# Designing a nanobody against an archaeal peptidyl-tRNA hydrolase

Target, peptidyl-tRNA hydrolase from Archaea: MNSADDEIKFVVVVRKDLGMGVGKIAGQVGHACSTVVWENPDRVANWFKYGNQKKAILKVQSESELIEIIKKAQAYGIITTIIRDAGKTQIEPNTMTCCGFGPDYSTKLDRLTGHLKLL

Starting nanobody, numbered sequentially like the target: DVQLVESGGGLVQPGGSLRLSCAASGRTSNIPTMGWFRQAPGKAREFVVAIRRRGVTYDAVSLEGRFTISRDNAKNTVYLQINSLRPEDTAVYYCASTRAYTIGGGLSAELVSYWGQGTLVTVSS

Co-folded model of the target and the binder:
């Protein structure tokens, strides 16, 4: 599966249906990025070294759509990083806002998220 | 495959304390999150507390800080210290693990990867 030509990227899938403002989205995506690095320093090393920290930010329109992607990612052995909001603003506490997938090879991630549109 | 085995349940008086343990075995090298749920008779299983591999914890808001989780990664074991026990804490306590990191909130039972068998805690005078 691994080849020198397959890119490494980190995919974040955002719940567009929540109507979050751009600053909130940026913060939630930031949580996903910082968490995956903090929790998985050895596994993200190649993303830094060979992948230039490439990111793709995609969207879904429901929690159930995001949960289905999470379950597939777990079956594929892809790192998943679920971000929930504490509920200090207009959305419910513990609302799932986005999820990070990877970092991993783009070919593998595209099987999971390649059908989704960019945010 | 991960197997989770709880211990430490029993009968305690109101105001007492209890410490539960959950040992993980099998493929345990990188368990992102472990935690505890509980289920009182006739009620749904509810989230109690979780801890990530690097020690960050989450607890259910309703528990008022009486539940403290800790994690020994070398032993693949989590501990749940329950203080100031109340009759409403009576439940079967289940250890849980997930392959996902969760930030900003608790775990969903739907996304739990492995469950223990449960250990009964009874609080009565």
């Amino acid at each position: 599966m691994n080849s020198a030509d397959d890119e490494i990227k980190f995919v974040v899938v955002v719940r567009k249906d929540l109507g979050m403002g751009v600053g909130k989205i940026a913060g939630q995506v930031g949580h996903a990025c910082s968490t995956v690095v903090w929790e998985n320093p050895d596994r993200v090393a190649n993303w830094f070294k060979y992948g230039n920290q490439k990111k793709a930010i995609l969207k879904v329109q429901s929690e159930s759509e995001l949960i289905e992607i999470i379950k597939k990612a777990q079956a594929y052995g892809i790192i998943t990083t679920i971000i929930r909001d504490a509920g200090k603003t207009q959305i419910e506490p513990n609302t799932m806002t986005c999820c990070g997938f990877g970092p991993d090879y783009s070919t593998k991630l595209d099987r999971l998220t390649g059908h989704l549109k960019l945010l | 495959d991960v197997q989770l085995v709880e211990s430490g349940g029993g009968l305690v008086q109101p105001g007492g304390s209890l410490r539960l343990s959950c040992a993980a075995s099998g493929r345990t090298s990188n368990i992102p999150t472990m935690g505890w749920f509980r289920q009182a008779p006739g009620k749904a299983r509810e989230f109690v507390v979780a801890i990530r591999r690097r020690g960050v914890t989450y607890d259910a808001v309703s528990l008022e800080g009486r539940f403290t989780i800790s994690r020994d990664n070398a032993k693949n074991t989590v501990y749940l210290q329950i203080n100031s026990l109340r009759p409403e804490d009576t439940a079967v306590y289940y250890c849980a693990s997930t392959r996902a990191y969760t930030i900003g909130g608790g775990l969903s039972a739907e996304l739990v990867s492995y469950w223990g068998q449960g250990t009964l805690v009874t609080v009565s005078s």

All structures and binding outcomes here were computed, and none was measured in an experiment.

## 1. R54F and Y101K

Introducing R54F and Y101K greatly weakened predicted binding. In CDR2, R54 had hydrogen-bonded to the backbone of target W38. In CDR3, Y101 had packed against target E39, N40, I79 and T81 and hydrogen-bonded to N40. The variant had no reliable pose, so the loss could not be assigned to either substitution.

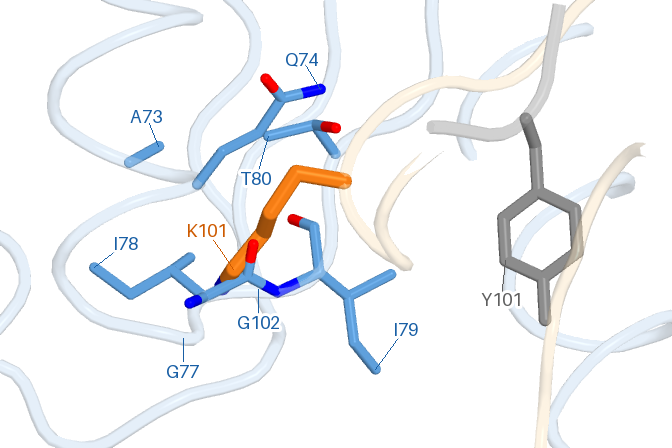
Y101K laid onto the earlier pose near target Q74, I79 and T80, with the old side chain gray, the new one orange and target residues blue. Each close-up shows one of several predicted models, with close polar atoms joined by dashes; the discussion ignores those that don't recur across predictions.

## 2. R53G and R99P

R53G with R99P yielded a binder predicted to be about equivalent to the baseline. Position 53 in CDR2 only grazed target E39 either way, and proline in CDR3 preserved R99's packing against target Q74. Neither arginine seemed essential here, and the starting design remained the baseline.

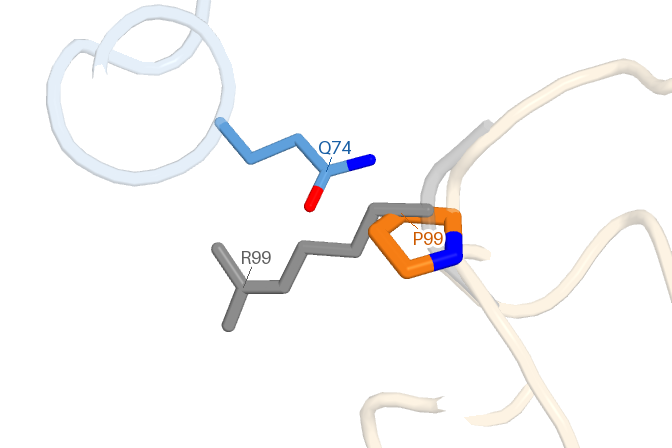
R99P beside target Q74.

## 3. I103R and G106E

I103R and G106E, both in CDR3, made predicted binding stronger. R103 kept isoleucine's backbone pairing with target I82 and R84, gave up packing on T35, and reached H31 with a hydrogen bond. E106 added packing and a backbone hydrogen bond to target N94. Longer polar side chains may have suited this polar patch. Both were carried forward.

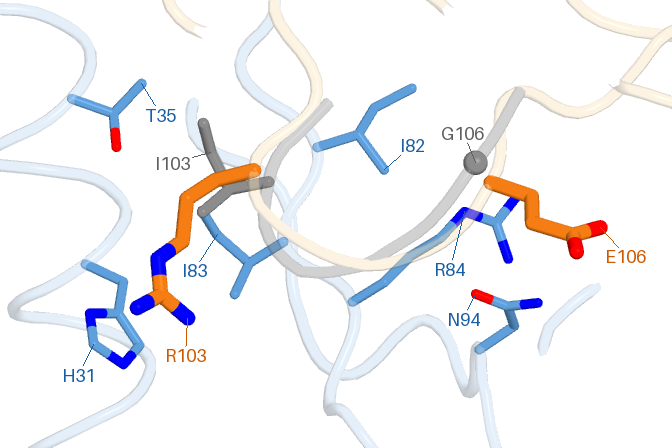
I103R and G106E among target H31, T35, I82, R84 and N94.

## 4. R54I and S113D

When R54I and S113D entered the baseline, predicted binding weakened. Isoleucine still packed on target E39 but lost R54's contacts with W38, including the hydrogen bond that a hydrocarbon side chain cannot donate. Position 113 in CDR3 scarcely met target Q74 before or after, making R54I the likelier cause.

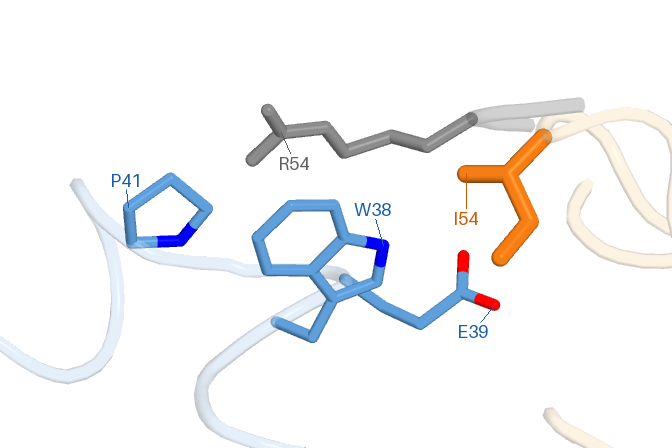
R54I near target W38, E39 and P41.

## 5. R54Y and Y101T

R54Y with Y101T yielded a looser predicted binder. Y54 retained only packing on target E39. T101 preserved the backbone pairing with target T80 and I82 but lost the contacts with N40, I79 and T81, presumably because threonine was too short to span that surface.

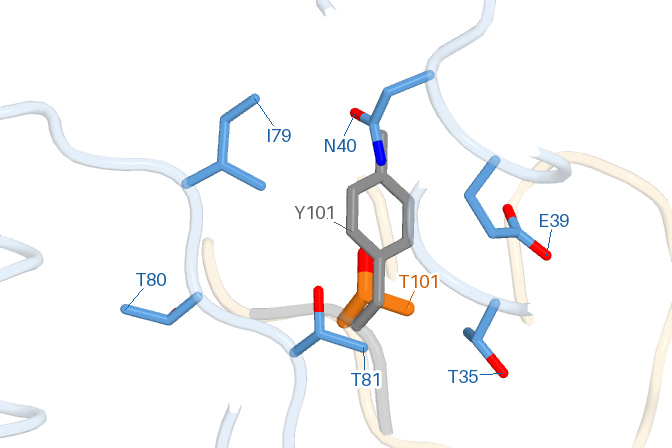
Y101T near target E39, N40, I79 and T81.

## 6. Y101T and G104D

Y101T and G104D made predicted binding much weaker, and no dependable pose emerged. Y101T had still allowed docking in variant 5, so suspicion fell on the added aspartate or the combination. G104 in CDR3 had only brushed target R84, which did not explain the collapse.

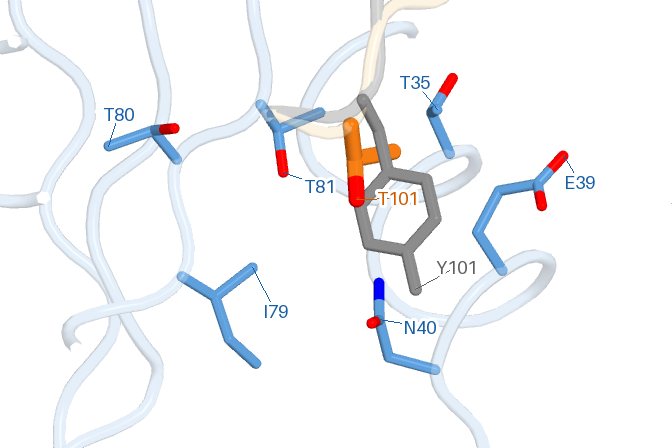
Y101T with target T35, E39, N40 and I79 to T81.

## 7. A100P and R103P

Introducing A100P and R103P into CDR3 sharply weakened predicted binding, leaving no trustworthy pose. A100 had packed on target T80 and I82, while R103's backbone had paired with I82 and R84. Proline lacks an amide hydrogen and restricts the backbone, so it probably disrupted this strand-like pairing.

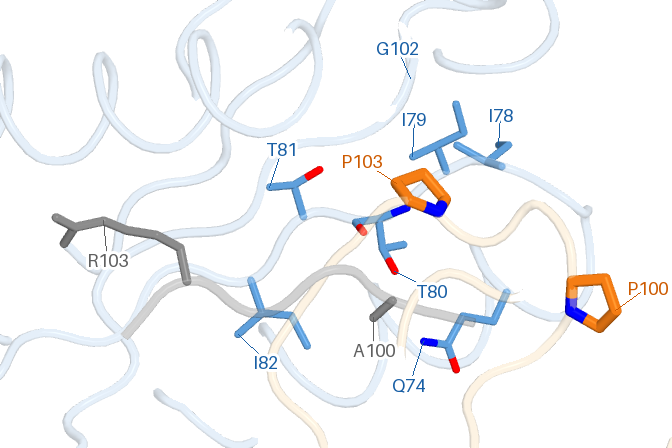
R103P and A100P laid onto the earlier pose beside target Q74 and I78 to I82.

## 8. A100S and S113D

A100S with S113D yielded a tighter predicted binder. Serine kept alanine's packing on target T80 and I82 while adding hydrogen bonds to Q74 and T80. D113 again hardly touched the target. The small hydroxyl was the more plausible explanation, although it was not tested alone. Both substitutions joined the baseline.

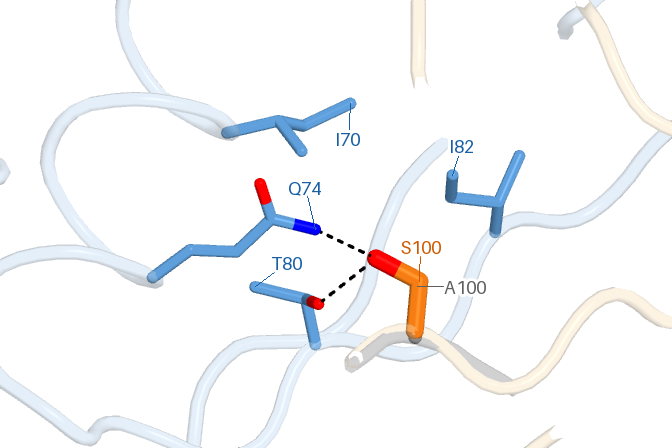
A100S among target I70, Q74, T80 and I82.

## 9. N30D and G105L

N30D and G105L made predicted binding far weaker, with no credible pose. N30 in CDR1 had made no lasting contact, and G105 in CDR3 had only skimmed target R84 and N94. Leucine may have crowded the loop or prevented a bend that glycine allowed, but the contacts could not settle this.

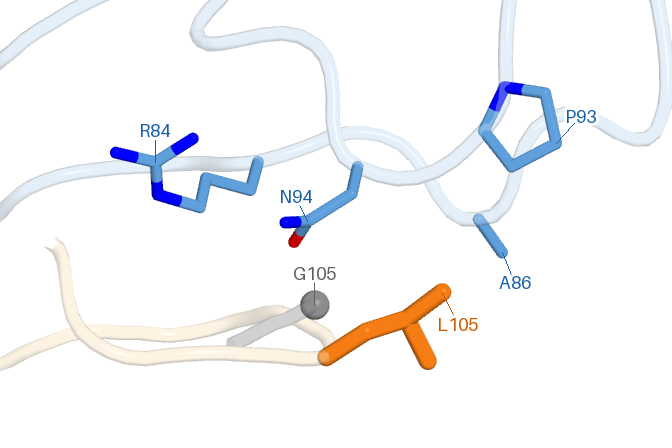
G105L near target R84, A86, P93 and N94.

## 10. R52S and G104F

Introducing R52S and G104F improved predicted binding. In CDR2, position 52 traded its salt bridge with target E39 for a hydrogen bond. F104 packed against target H31, taking over from binder R103, while binder T98 gained a hydrogen bond to target Q74. An aromatic ring may have suited the histidine, though neither substitution was isolated. Both were carried forward.

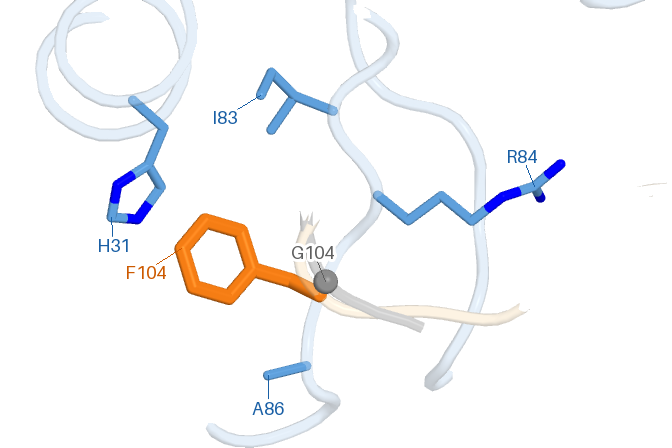
G104F near target H31, I83, R84 and A86.

## 11. T102I and S108P

T102I with S108P, both in CDR3, yielded predicted binding comparable to the baseline. Isoleucine, branched like threonine, kept the packing on target I82 but not R84. Proline lost serine's hydrogen bond to target R84, suggesting that this bond was dispensable. The baseline stayed unchanged.

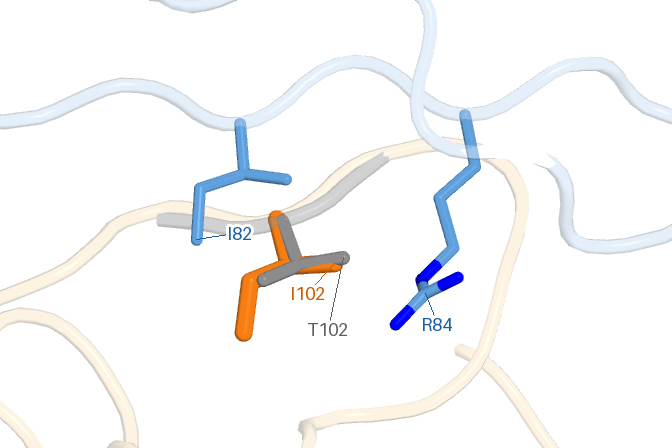
T102I beside target I82 and R84.

## 12. R54M and Y101H

R54M and Y101H made predicted binding weaker. Methionine packed on target W38 and E39 but lost arginine's hydrogen bonds and its contact with P41. Histidine kept the hydrogen bond to target N40, yet the smaller ring no longer reached I79. Each seemed only a partial imitation of the residue it replaced.

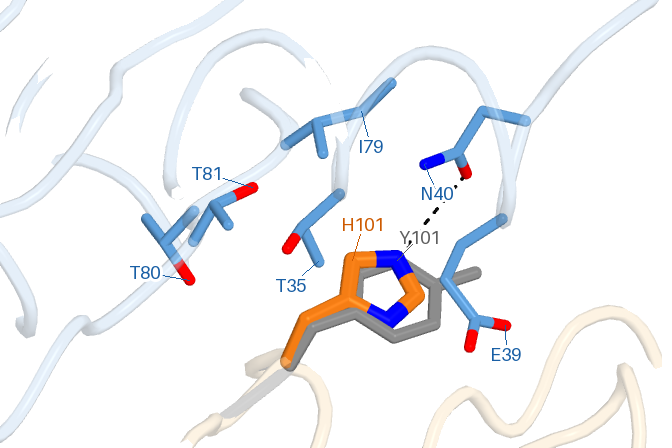
Y101H near target E39, N40, I79 and T81.

## 13. Y58N and R99L

When Y58N and R99L entered the baseline, predicted binding declined. Position 58 in CDR2 had no steady target contact either way. Leucine packed on target Q74 but lost arginine's hydrogen bond to its backbone, and neighboring T98 and T102 lost contacts too. Since proline had been tolerated at 99 on an earlier baseline, loop rearrangement may have mattered more than charge.

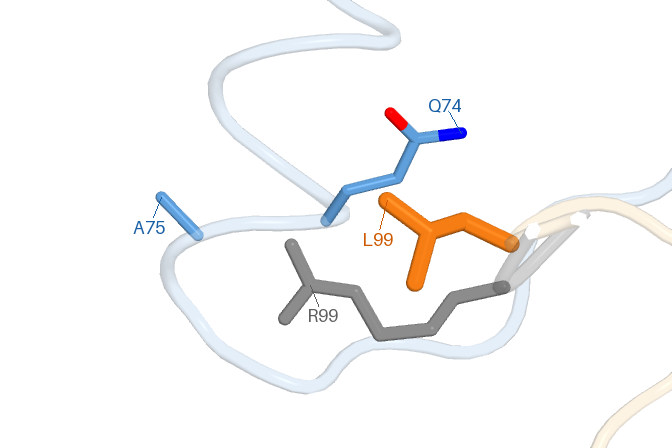
R99L beside target Q74 and A75.

## 14. N30S and P32R

N30S with P32R, both in CDR1, yielded a binder predicted to roughly match the baseline. S30 stayed clear of the target. R32 gained packing on target I79 but brought its positive charge near target R43, and these effects may have cancelled. Neither was kept.

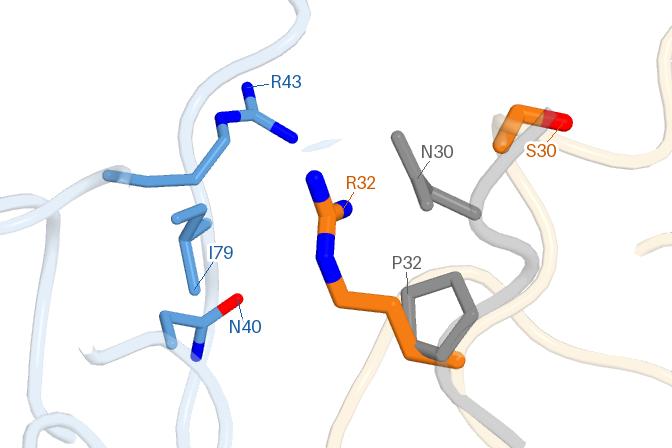
P32R and N30S near target N40, R43 and I79.

## 15. R99L and A109L

R99L and A109L made predicted binding much weaker. The pose shifted, L99 again lacked the hydrogen bond to target Q74, and binder R54 lost its bond to target W38. Position 109 in CDR3 made no stable contact before or after, so the bulkier leucine may have acted by reshaping the loop.

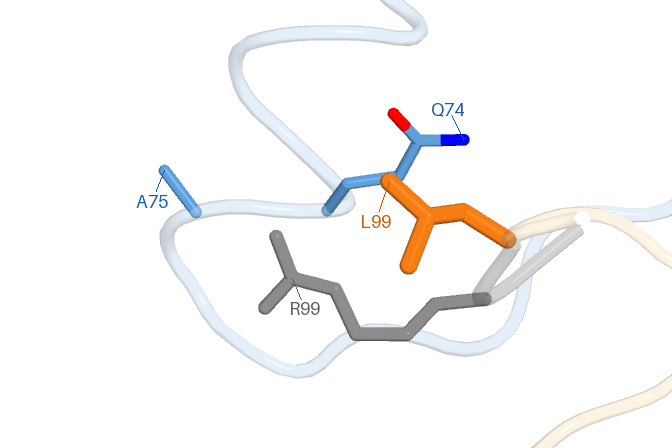
R99L with target Q74 and A75.

## 16. T102M and S108W

Introducing T102M and S108W weakened predicted binding. Tryptophan replaced the hydrogen bond to target R84 with broad packing on E63, I67, R84 and M96. However, M102 hardly touched target I82 or R84, and binder L111 lost its packing on target K71. The added bulk may have unsettled CDR3.

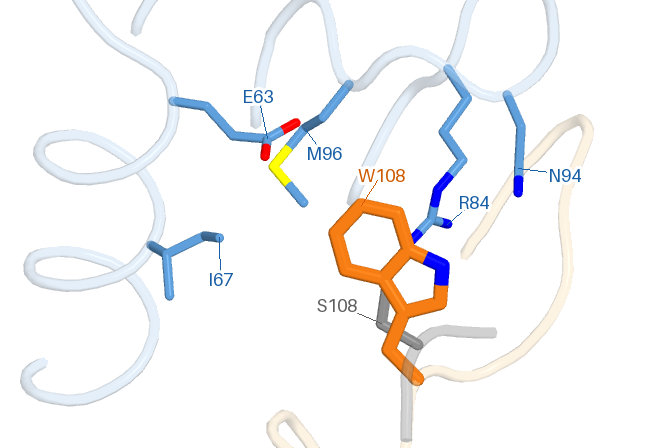
S108W among target E63, I67, R84 and M96.

## 17. S100N and Y101A

S100N with Y101A yielded a far looser predicted binder. N100 lost serine's hydrogen bond to target Q74 and instead paired its backbone with T80. A101 lost both tyrosine's side-chain contacts and its backbone pairing. Removing the ring probably let the loop slip along the target strand.

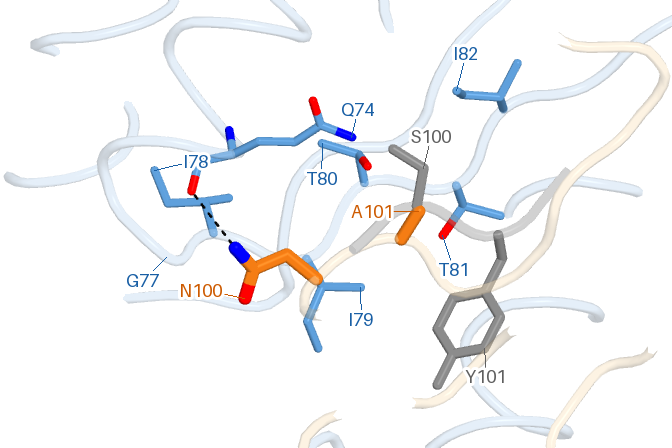
Y101A and S100N along target Q74 and G77 to I82.

## What the predictions favor

The best design was variant 10, which carried R52S, A100S, I103R, G104F, G106E and S113D. It was predicted to bind far better than the start, with a confidently modelled interface.

Final sequence: DVQLVESGGGLVQPGGSLRLSCAASGRTSNIPTMGWFRQAPGKAREFVVAISRRGVTYDAVSLEGRFTISRDNAKNTVYLQINSLRPEDTAVYYCASTRSYTRFGELSAELVDYWGQGTLVTVSS

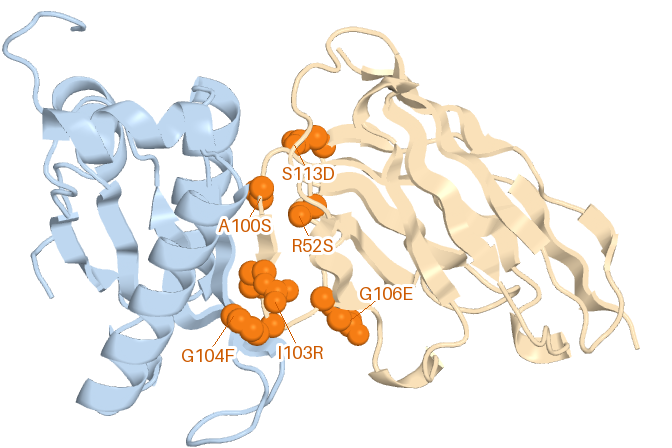
The final complex, with the target pale blue, the binder pale orange and side chains differing from the start as orange spheres.

The predictions favored a CDR3 whose backbone at 101 and 103 paired with the target strand at T80, I82 and R84. They favored tyrosine at 101, combining broad packing with a hydrogen bond to target N40, and arginine at 54, reaching the backbone of target W38. Every variant replacing either fared worse, although each also carried another substitution.

Around this core, the preferred designs had small hydroxyl side chains at 52 and 100, facing target E39 and Q74 respectively. They placed a branched residue at 102 against target I82, arginine at 103 on T35 and I83, an aromatic ring at 104 on H31, and glutamate at 106 by N94. Binder E110 and L111 supplied a salt bridge and packing at target K71.

With the same caution about paired substitutions, the predictions argued against proline at 100 and 103, aspartate at 104, leucine at 99, and added bulk at 105, 108 or 109.